The target is a SnoaL-like polyketide cyclase from Chitinophagaceae: MSLRAFIHDFYENAINGKAKTRALLEPFVADETLLEHVDSFEAGFPLYRVAIEDIVEEGNRIVLRARFHGTHTGNFNGIPASGRTVEVPFMMMYHIEDGKIVQHWLFADTMDLLTQMGMMKRPEAQAAV

The starting design is a 75-residue minibinder: SEDDRVIDLAARSSGRYSRRDYRRLVDAIKRADSDFTPGQLFLLLEFLVQYLAYTGLDPSKLSIEELERIFREAM

Folding the sequences together gives this model.
């Protein structure tokens, strides 16, 4: 199975619109910190989805340009539900060995996420003279 | 401590500021509300780091009171 097919299968079978149980994730993920990350986001944004926008692969590594889609109806890391729907672009690198994700690197805009959730505000732009 | 774990994670992750300055940022956040969970604190610390970087402000040149005010303005 190609890494592209693997990543598409991972998102379609374990993530997108799914409860993201250990039974669903275990065939794809050996990286414990990724499992904890998924649990945290599923708790805050039940049944959240990720749209893959671009894939670059080389060897045992794959990089996604992707977009997170979720509605904040649960408790996210202690932040009570806001009811807001968020759409956050992110980049993720996966290292895959023996048919499973064994390591990941997430690059995401926390300022974008928290402002969309209504928890924080962006800096105000000042008019130029 | 739980604060030390949050600070360690942030310092290892970005390395943008000294450990002292990360602690000052955490202290500023906690001045606004001491009841944040460690998970909230980490997210808010990441937010504040990104906010300061975006605005070009150097936390080493700001007082704890100024950092707290910046954080409260962003809430």
């Amino acid at each position: 199975m190609s890494l592209r097919a693997f990543i598409h299968d991972f998102y379609e079978n374990a993530i997108n619109g799914k409860a993201k149980t250990r039974a669903l994730l275990e065939p794809f993920v050996a990286d414990e910190t990724l499992l904890e990350h998924v649990d945290s986001f599923e708790a805050g944004f039940p049944l959240y989805r990720v749209a893959i926008e671009d894939i670059v692969e080389e060897g045992n590594r794959i990089v996604l340009r992707a977009r997170f889609h979720g509605t904040h109806t649960g408790n996210f890391n202690g932040i009570p539900a806001s009811g807001r729907t968020v759409e956050v672009p992110f980049m993720m690198m996966y290292h895959i060995e023996d048919g499973k994700i064994v390591q990941h690197w997430l690059f995401a805009d926390t300022m974008d996420l928290l402002t969309q959730m209504g928890m924080m505000k962006r800096p105000e732009a000042q008019a130029a003279v | 401590s739980e604060d030390d774990r949050v600070i360690d994670l942030a310092a290892r992750s970005s390395g943008r500021y000294s450990r002292r300055d990360y602690r000052r940022l955490v202290d500023a956040i906690k001045r606004a509300d001491s009841d944040f969970t460690p998970g909230q604190l980490f997210l808010l610390l990441e937010f504040l780091v990104q906010y300061l970087a975006y605005t070009g402000l150097d936390p080493s040149k700001l007082s704890i009171e100024e950092l707290e005010r910046i954080f409260r303005e962003a809430m």

The site combines a target helix bearing T110, M111 and L114 with loops around F76–G78 and M119–P123. It offers both nonpolar side chains and backbone groups available for hydrogen bonding. The binder meets it mainly with helix 3, from Q40 to T55, helped by helix 4 and the C-terminus.

All structures and binding outcomes here are computed predictions, not measurements. Each variant is built on and compared with the template, meaning the best design so far.

## Variant 1: L57E

Q: Does L57E improve binding to the target?

A: No, predicted binding is neither better nor worse, and the template stays. Binder position 57 lies in a loop, where neither leucine nor glutamate keeps hold of the target, which may explain why a new charge is tolerated. Nearby, binder Y54 loses contact with target M111 at no evident cost.

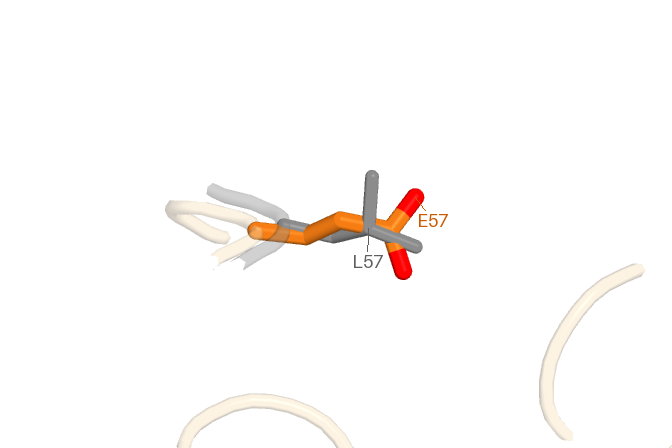
L57E, with the old side chain gray and the new one orange; target residues, blue in other close-ups, are too distant to appear. These views use one predicted model apiece and draw its polar contacts as dashes; the text follows the consensus of the predictions, so the two can differ.

## Variant 2: Q50E/I64V/E73A

Q: After Q50E/I64V/E73A, does the binder bind more or less avidly?

A: Apparently neither, as modelled, so the changes are dropped. In helix 3, Q50 hydrogen-bonds to the backbone of target T110 and M111, whereas E50 only rests against M111. The contact between binder Y54 and M111 also goes. In helix 4, position 64 stays clear of the target and position 73 still grazes target K121. The contacts do not explain why losing the hydrogen bonds costs so little.

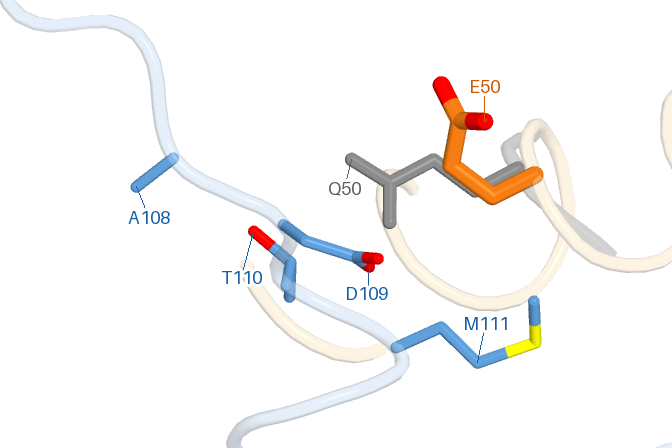
Q50E beside target A108, D109, T110 and M111.

## Variant 3: Q40N/E46M/Q50S

Q: Suppose we swap in Q40N/E46M/Q50S. Is that an upgrade?

A: No, it is a large predicted downgrade and is discarded. In the template's helix 3, Q40 hydrogen-bonds to the backbone of target N77 and G78, E46 lies against T110, and Q50 bonds to the T110–M111 backbone. The variant cannot be placed reliably on the target. Asparagine and serine may be too short to stand in for the glutamines, but no single change can be blamed.

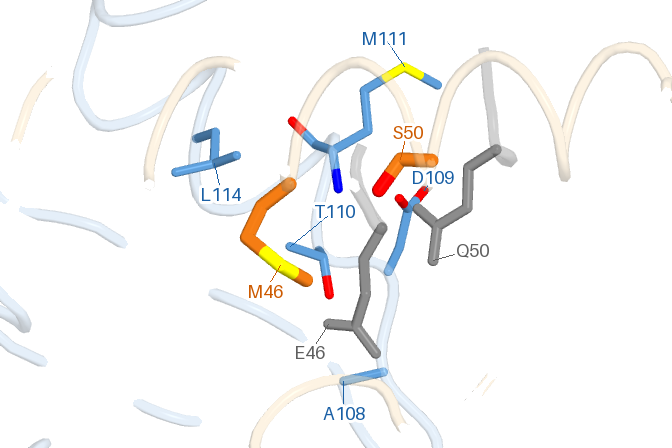
Q50S and E46M near target A108–M111 and L114.

## Variant 4: E73A

Q: Does E73A cost us anything in binding?

A: No, predicted binding holds, though without a gain the template keeps E73. Glutamate and alanine both merely brush target K121 from helix 4, suggesting that attraction between the glutamate and that lysine contributes little.

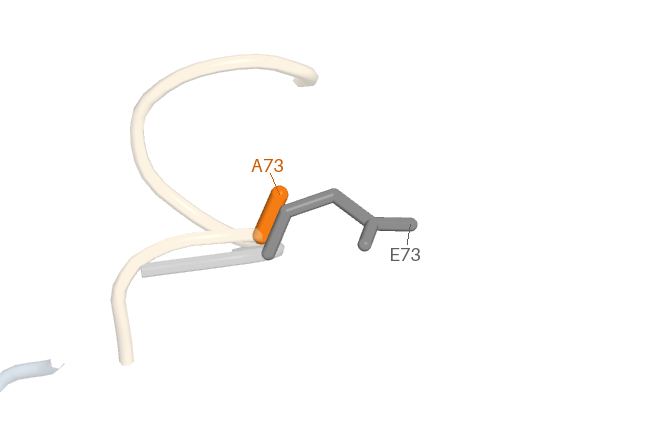
E73A, with no target residue near enough to draw.

## Variant 5: E46Y

Q: Does E46Y lose or gain affinity relative to the template?

A: It loses a great deal of predicted affinity and is set aside. E46 sits against target T110, while the tyrosine variant has no dependable bound structure. This lone change shows that position 46 is sensitive, plausibly because a bulky, rigid ring does not fit beside the target helix.

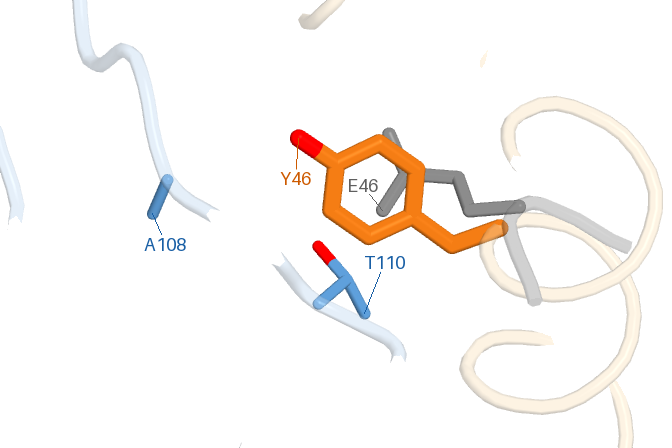
E46Y next to target A108 and T110.

## Variant 6: G39P/F47L/Y51R

Q: Does G39P/F47L/Y51R weaken binding?

A: Yes, predicted binding falls sharply, and the template stands. G39 only skims target N77, but F47 nestles among target M111, L114 and M120, and Y51 lies against M111 and P123. No convincing complex emerges for the variant. Leucine offers less surface than phenylalanine, arginine brings charge to a nonpolar patch, and proline constrains the start of helix 3. Any of these could contribute.

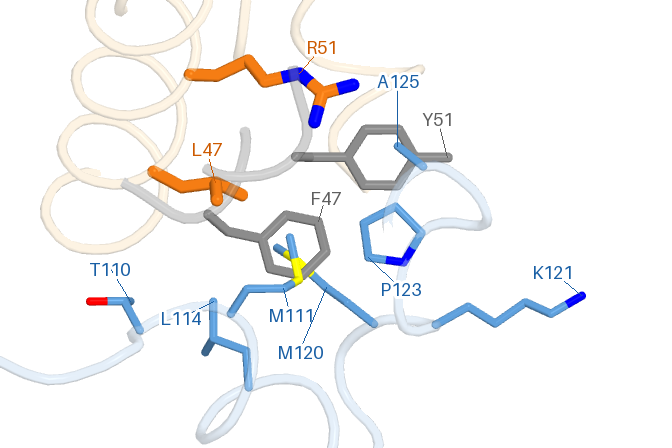
F47L and Y51R among target residues including M111, L114, M120 and P123.

## Variant 7: Q40N/L43Q/F47I

Q: Does Q40N/L43Q/F47I represent an improvement?

A: No, it is a severe predicted regression and is not kept. In the template, Q40 bonds to the target's N77–G78 backbone, L43 leans on F76 and N77, and F47 covers M111, L114 and M120. The variant's placement is uncertain. A polar residue at 43 and a smaller, branched one at 47 could erode the hydrophobic contact, although their effects cannot be separated from Q40N.

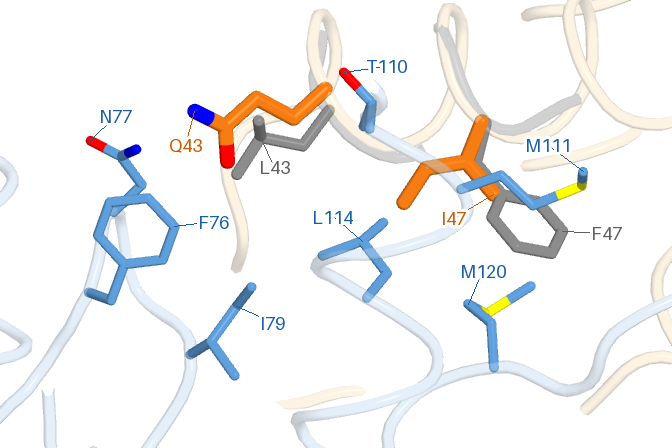
F47I and L43Q laid onto the earlier design's pose, near target F76, N77, M111, L114 and M120.

## Variant 8: Q40F/L44V/Y51T

Q: After Q40F/L44V/Y51T, is the target bound more or less avidly?

A: Far less avidly, the prediction suggests, so the template is unchanged. There is no trustworthy pose from which to read new contacts. Phenylalanine cannot supply Q40's side-chain hydrogen bond to target G78. Valine and threonine may fall short of the target surfaces that L44 (M119, M120) and Y51 (M111, P123) reach.

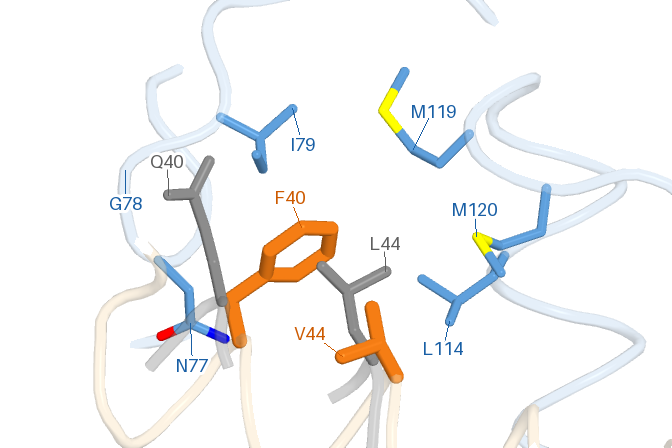
Q40F and L44V with target N77–I79, L114, M119 and M120.

## Variant 9: A74S

Q: Would swapping in A74S be an upgrade?

A: No, predicted binding is more of a wash, and A74 stays. This helix 4 residue hydrogen-bonds to target K121 backbone to backbone. Serine keeps that bond, as expected for an interaction that uses neither side chain.

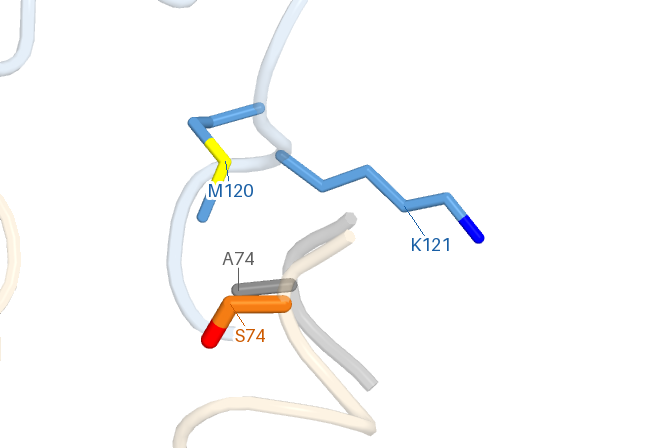
A74S beside target M120 and K121.

## Variant 10: T37V/E46L

Q: Does T37V/E46L cost any binding?

A: No, it gains predicted binding and becomes the template. Loop residue T37 hydrogen-bonds to the backbone of target N77, whereas V37 only grazes N77 and G78. L46 meets target T110 as glutamate does, perhaps with a smaller penalty for shedding water.

Elsewhere, binder Q40 trades its G78 hydrogen bond for contact with target M119, Q50 trades packing against T110 for a hydrogen bond to D109, and Y54 leaves M111. Neither change can be credited alone.

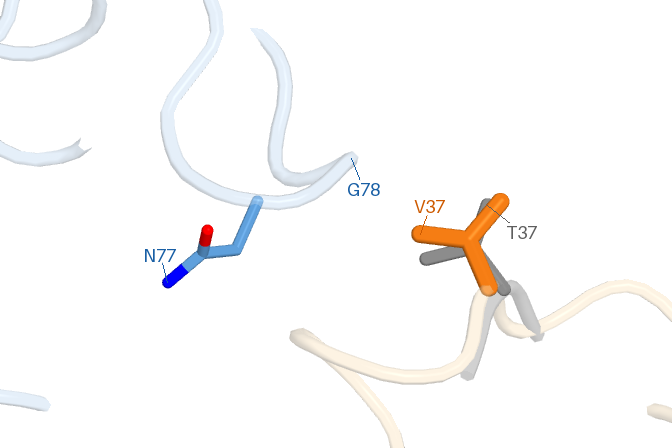
T37V beside target N77 and G78.

## Variant 11: L9A/L25M/E73A

Q: Relative to the template, does L9A/L25M/E73A lose or gain affinity?

A: It loses heavily in predicted affinity and is dropped. L9 in helix 1 and L25 in helix 2 have no lasting target contact, and E73A alone is neutral in variant 4. Yet this combination yields no reliable complex. The contacts do not account for it, though altered packing within the binder is one possibility.

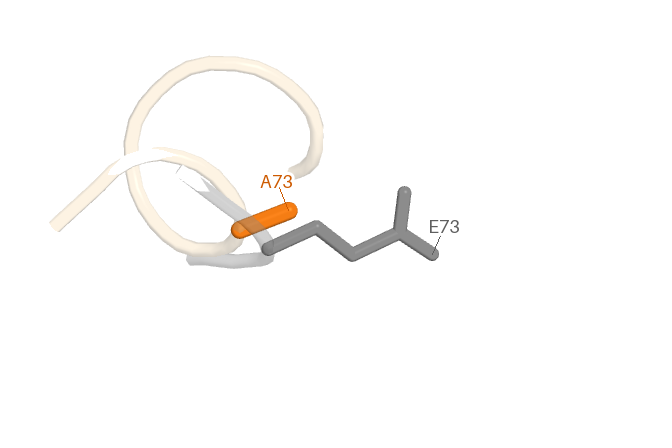
E73A, with the target too distant to be drawn.

## Variant 12: S13A/S14D/D35S

Q: Does S13A/S14D/D35S weaken binding?

A: No, it strengthens predicted binding, and all three changes carry forward. A13 in helix 1 newly brushes target L106, while loop positions 14 and 35 remain off the interface.

Binder Q40 regains its bond to target G78 but leaves I79 and M119. Q50 again rests on T110 while giving up its D109 bond, and Y54 returns to M111. The benefit may be indirect, through how helix 3 is seated.

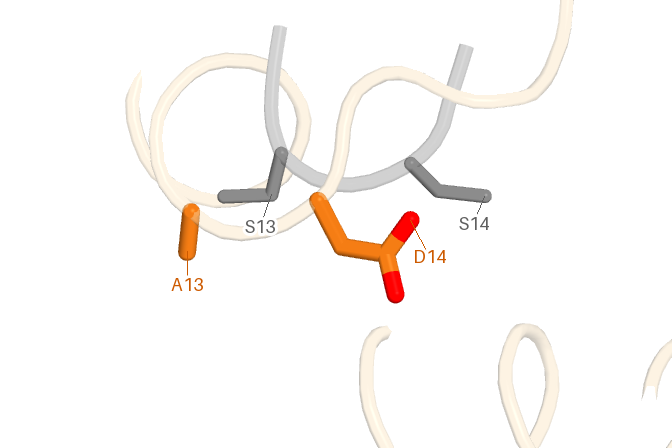
S13A and S14D, with no target residue within drawing range.

## Variant 13: L9A/A11Y/L25M

Q: Is L9A/A11Y/L25M an improvement in binding?

A: Yes, it is a predicted improvement and the new template. These positions in helices 1 and 2 hold no steady target contact before or after, so the interface offers no explanation. L9A and L25M also appear in variant 11, with the opposite outcome. Their effect seems to depend on context: here A11Y accompanies them, E73 is retained, and the template includes variant 12's changes.

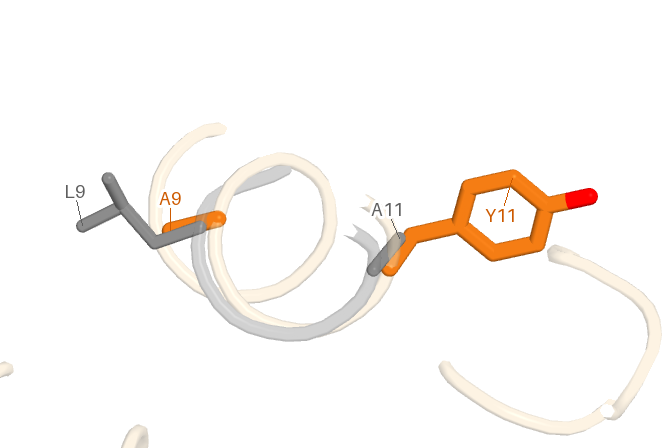
L9A and A11Y, with no target residue close enough to show.

## Variant 14: V26L

Q: After V26L, does the binder bind more or less avidly?

A: More avidly, by prediction, and L26 joins the template. Neither residue at this helix 2 position engages the target. Leucine is larger than valine and generally favors helices more, so it may steady the fold behind the interface.

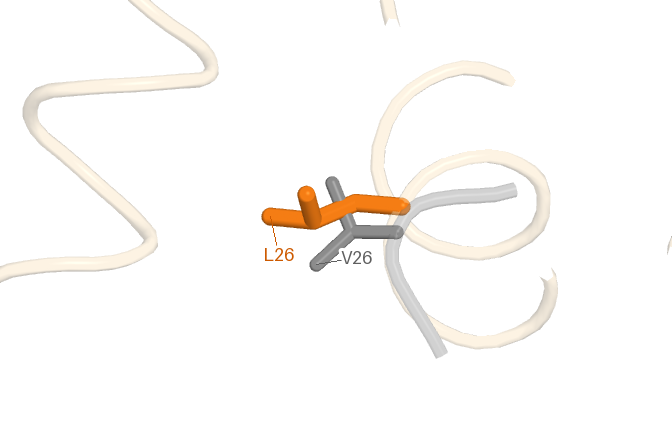
V26L, with no target residue near enough to appear.

## Variant 15: F42R/L46E

Q: Suppose we introduce F42R/L46E. Is that an upgrade?

A: No, the prediction is about even, so F42 and L46 remain. Either residue at 42 only skims target N77. E46 keeps the contact with target T110 and adds a hydrogen bond to it, while binder Q50 loses a bond that the template makes to the backbone of target A108. These effects may cancel. The result also cautions against crediting variant 10's gain to leucine alone.

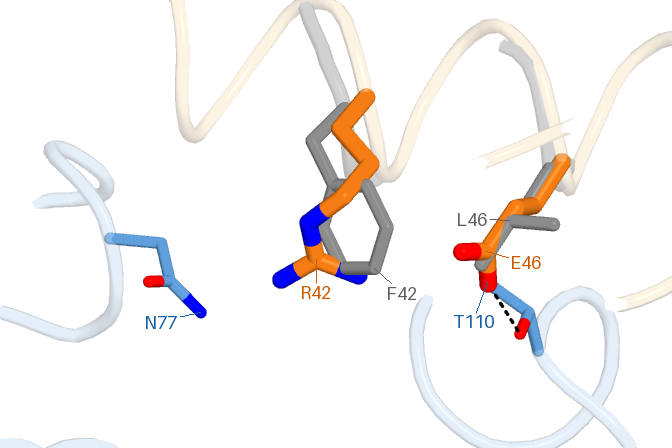
L46E and F42R with target N77 and T110.

## Variant 16: L57E/M75R

Q: Does L57E/M75R cost us anything in binding?

A: No, predicted binding gains, and both changes enter the template. Position 57 stays off the target. At the C-terminus, R75 preserves methionine's contact with target M120 and its backbone hydrogen bond to K121. Since L57E alone is neutral on the starting design, M75R is the likelier contributor. Arginine can pack with its stem while exposing its charge to water, but the unchanged contacts leave the cause open.

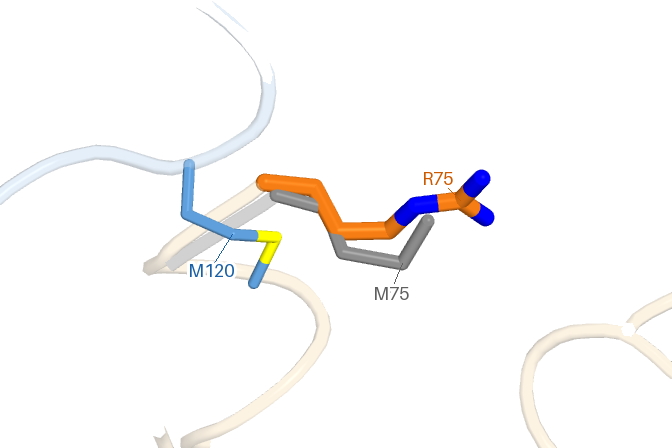
M75R beside target M120.

## Variant 17: Q50L/Y51I

Q: Does Q50L/Y51I lose or gain affinity against the template?

A: It loses much of its predicted affinity and is discarded. The template's Q50 hydrogen-bonds to the backbone of target A108, T110 and M111, while Y51 spans M111 and P123. The variant finds no well-defined pose. Leucine's side chain cannot make those bonds, and isoleucine lacks tyrosine's broad ring. Because variant 2 tolerates losing Q50's hydrogen bonds, their loss alone may not explain the drop.

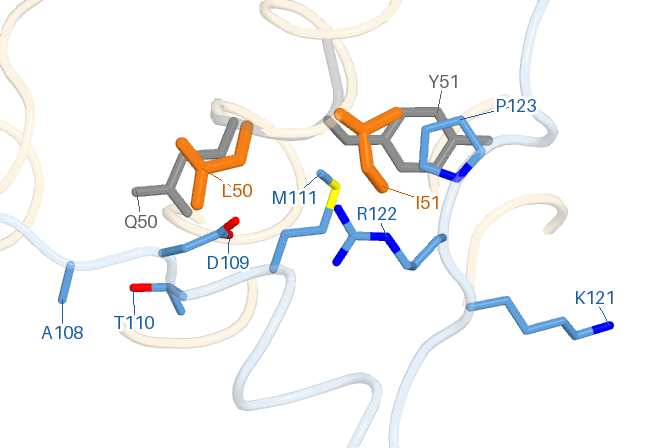
Q50L and Y51I laid onto the earlier design's pose, near target A108–M111 and K121–P123.

## The resulting design

Variant 16 is the best design, with far better predicted binding than the start. It carries L9A/A11Y/S13A/S14D/L25M/V26L/D35S/T37V/E46L/L57E/M75R.

Its sequence is: SEDDRVIDAAYRADGRYSRRDYRRMLDAIKRADSSFVPGQLFLLLLFLVQYLAYTGEDPSKLSIEELERIFREAR

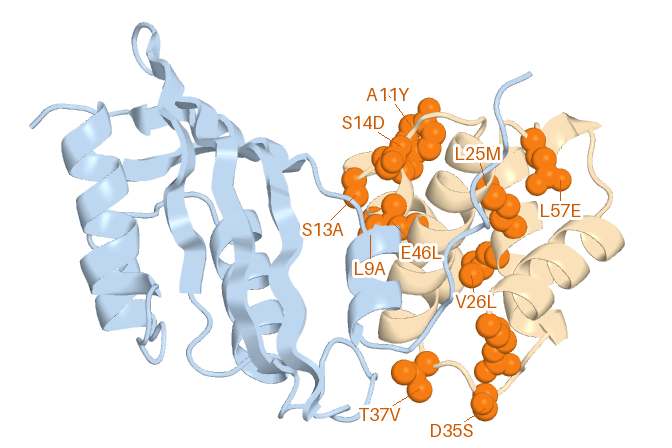
The final complex, with the target pale blue, the binder pale orange, and side chains that differ from the start as orange spheres.

## What this target wants

The predictions favor a hydrophobic face on binder helix 3. L43 meets target F76, N77 and L114, and L44 meets M119 and M120. Aromatic F47 covers M111, L114 and M120, while Y51 and Y54 cover M111 and P123, with T55 also against P123.

Glutamines at binder positions 40 and 50 add hydrogen bonds to the target backbone, although glutamate is tolerated at 50. Position 46 accepts leucine or glutamate against target T110. Near the C-terminus, F71 and a long side chain at 75 contact target M120, while the backbone at 74 and 75 holds K121.

The predictions disfavor tyrosine at 46, along with combinations that shrink the main helix 3 side chains or switch their polarity. They favor keeping that face largely intact and varying the supporting helices and loops, where changes such as V26L can improve modelled binding without touching the target. Even there, the result can depend on the rest of the sequence.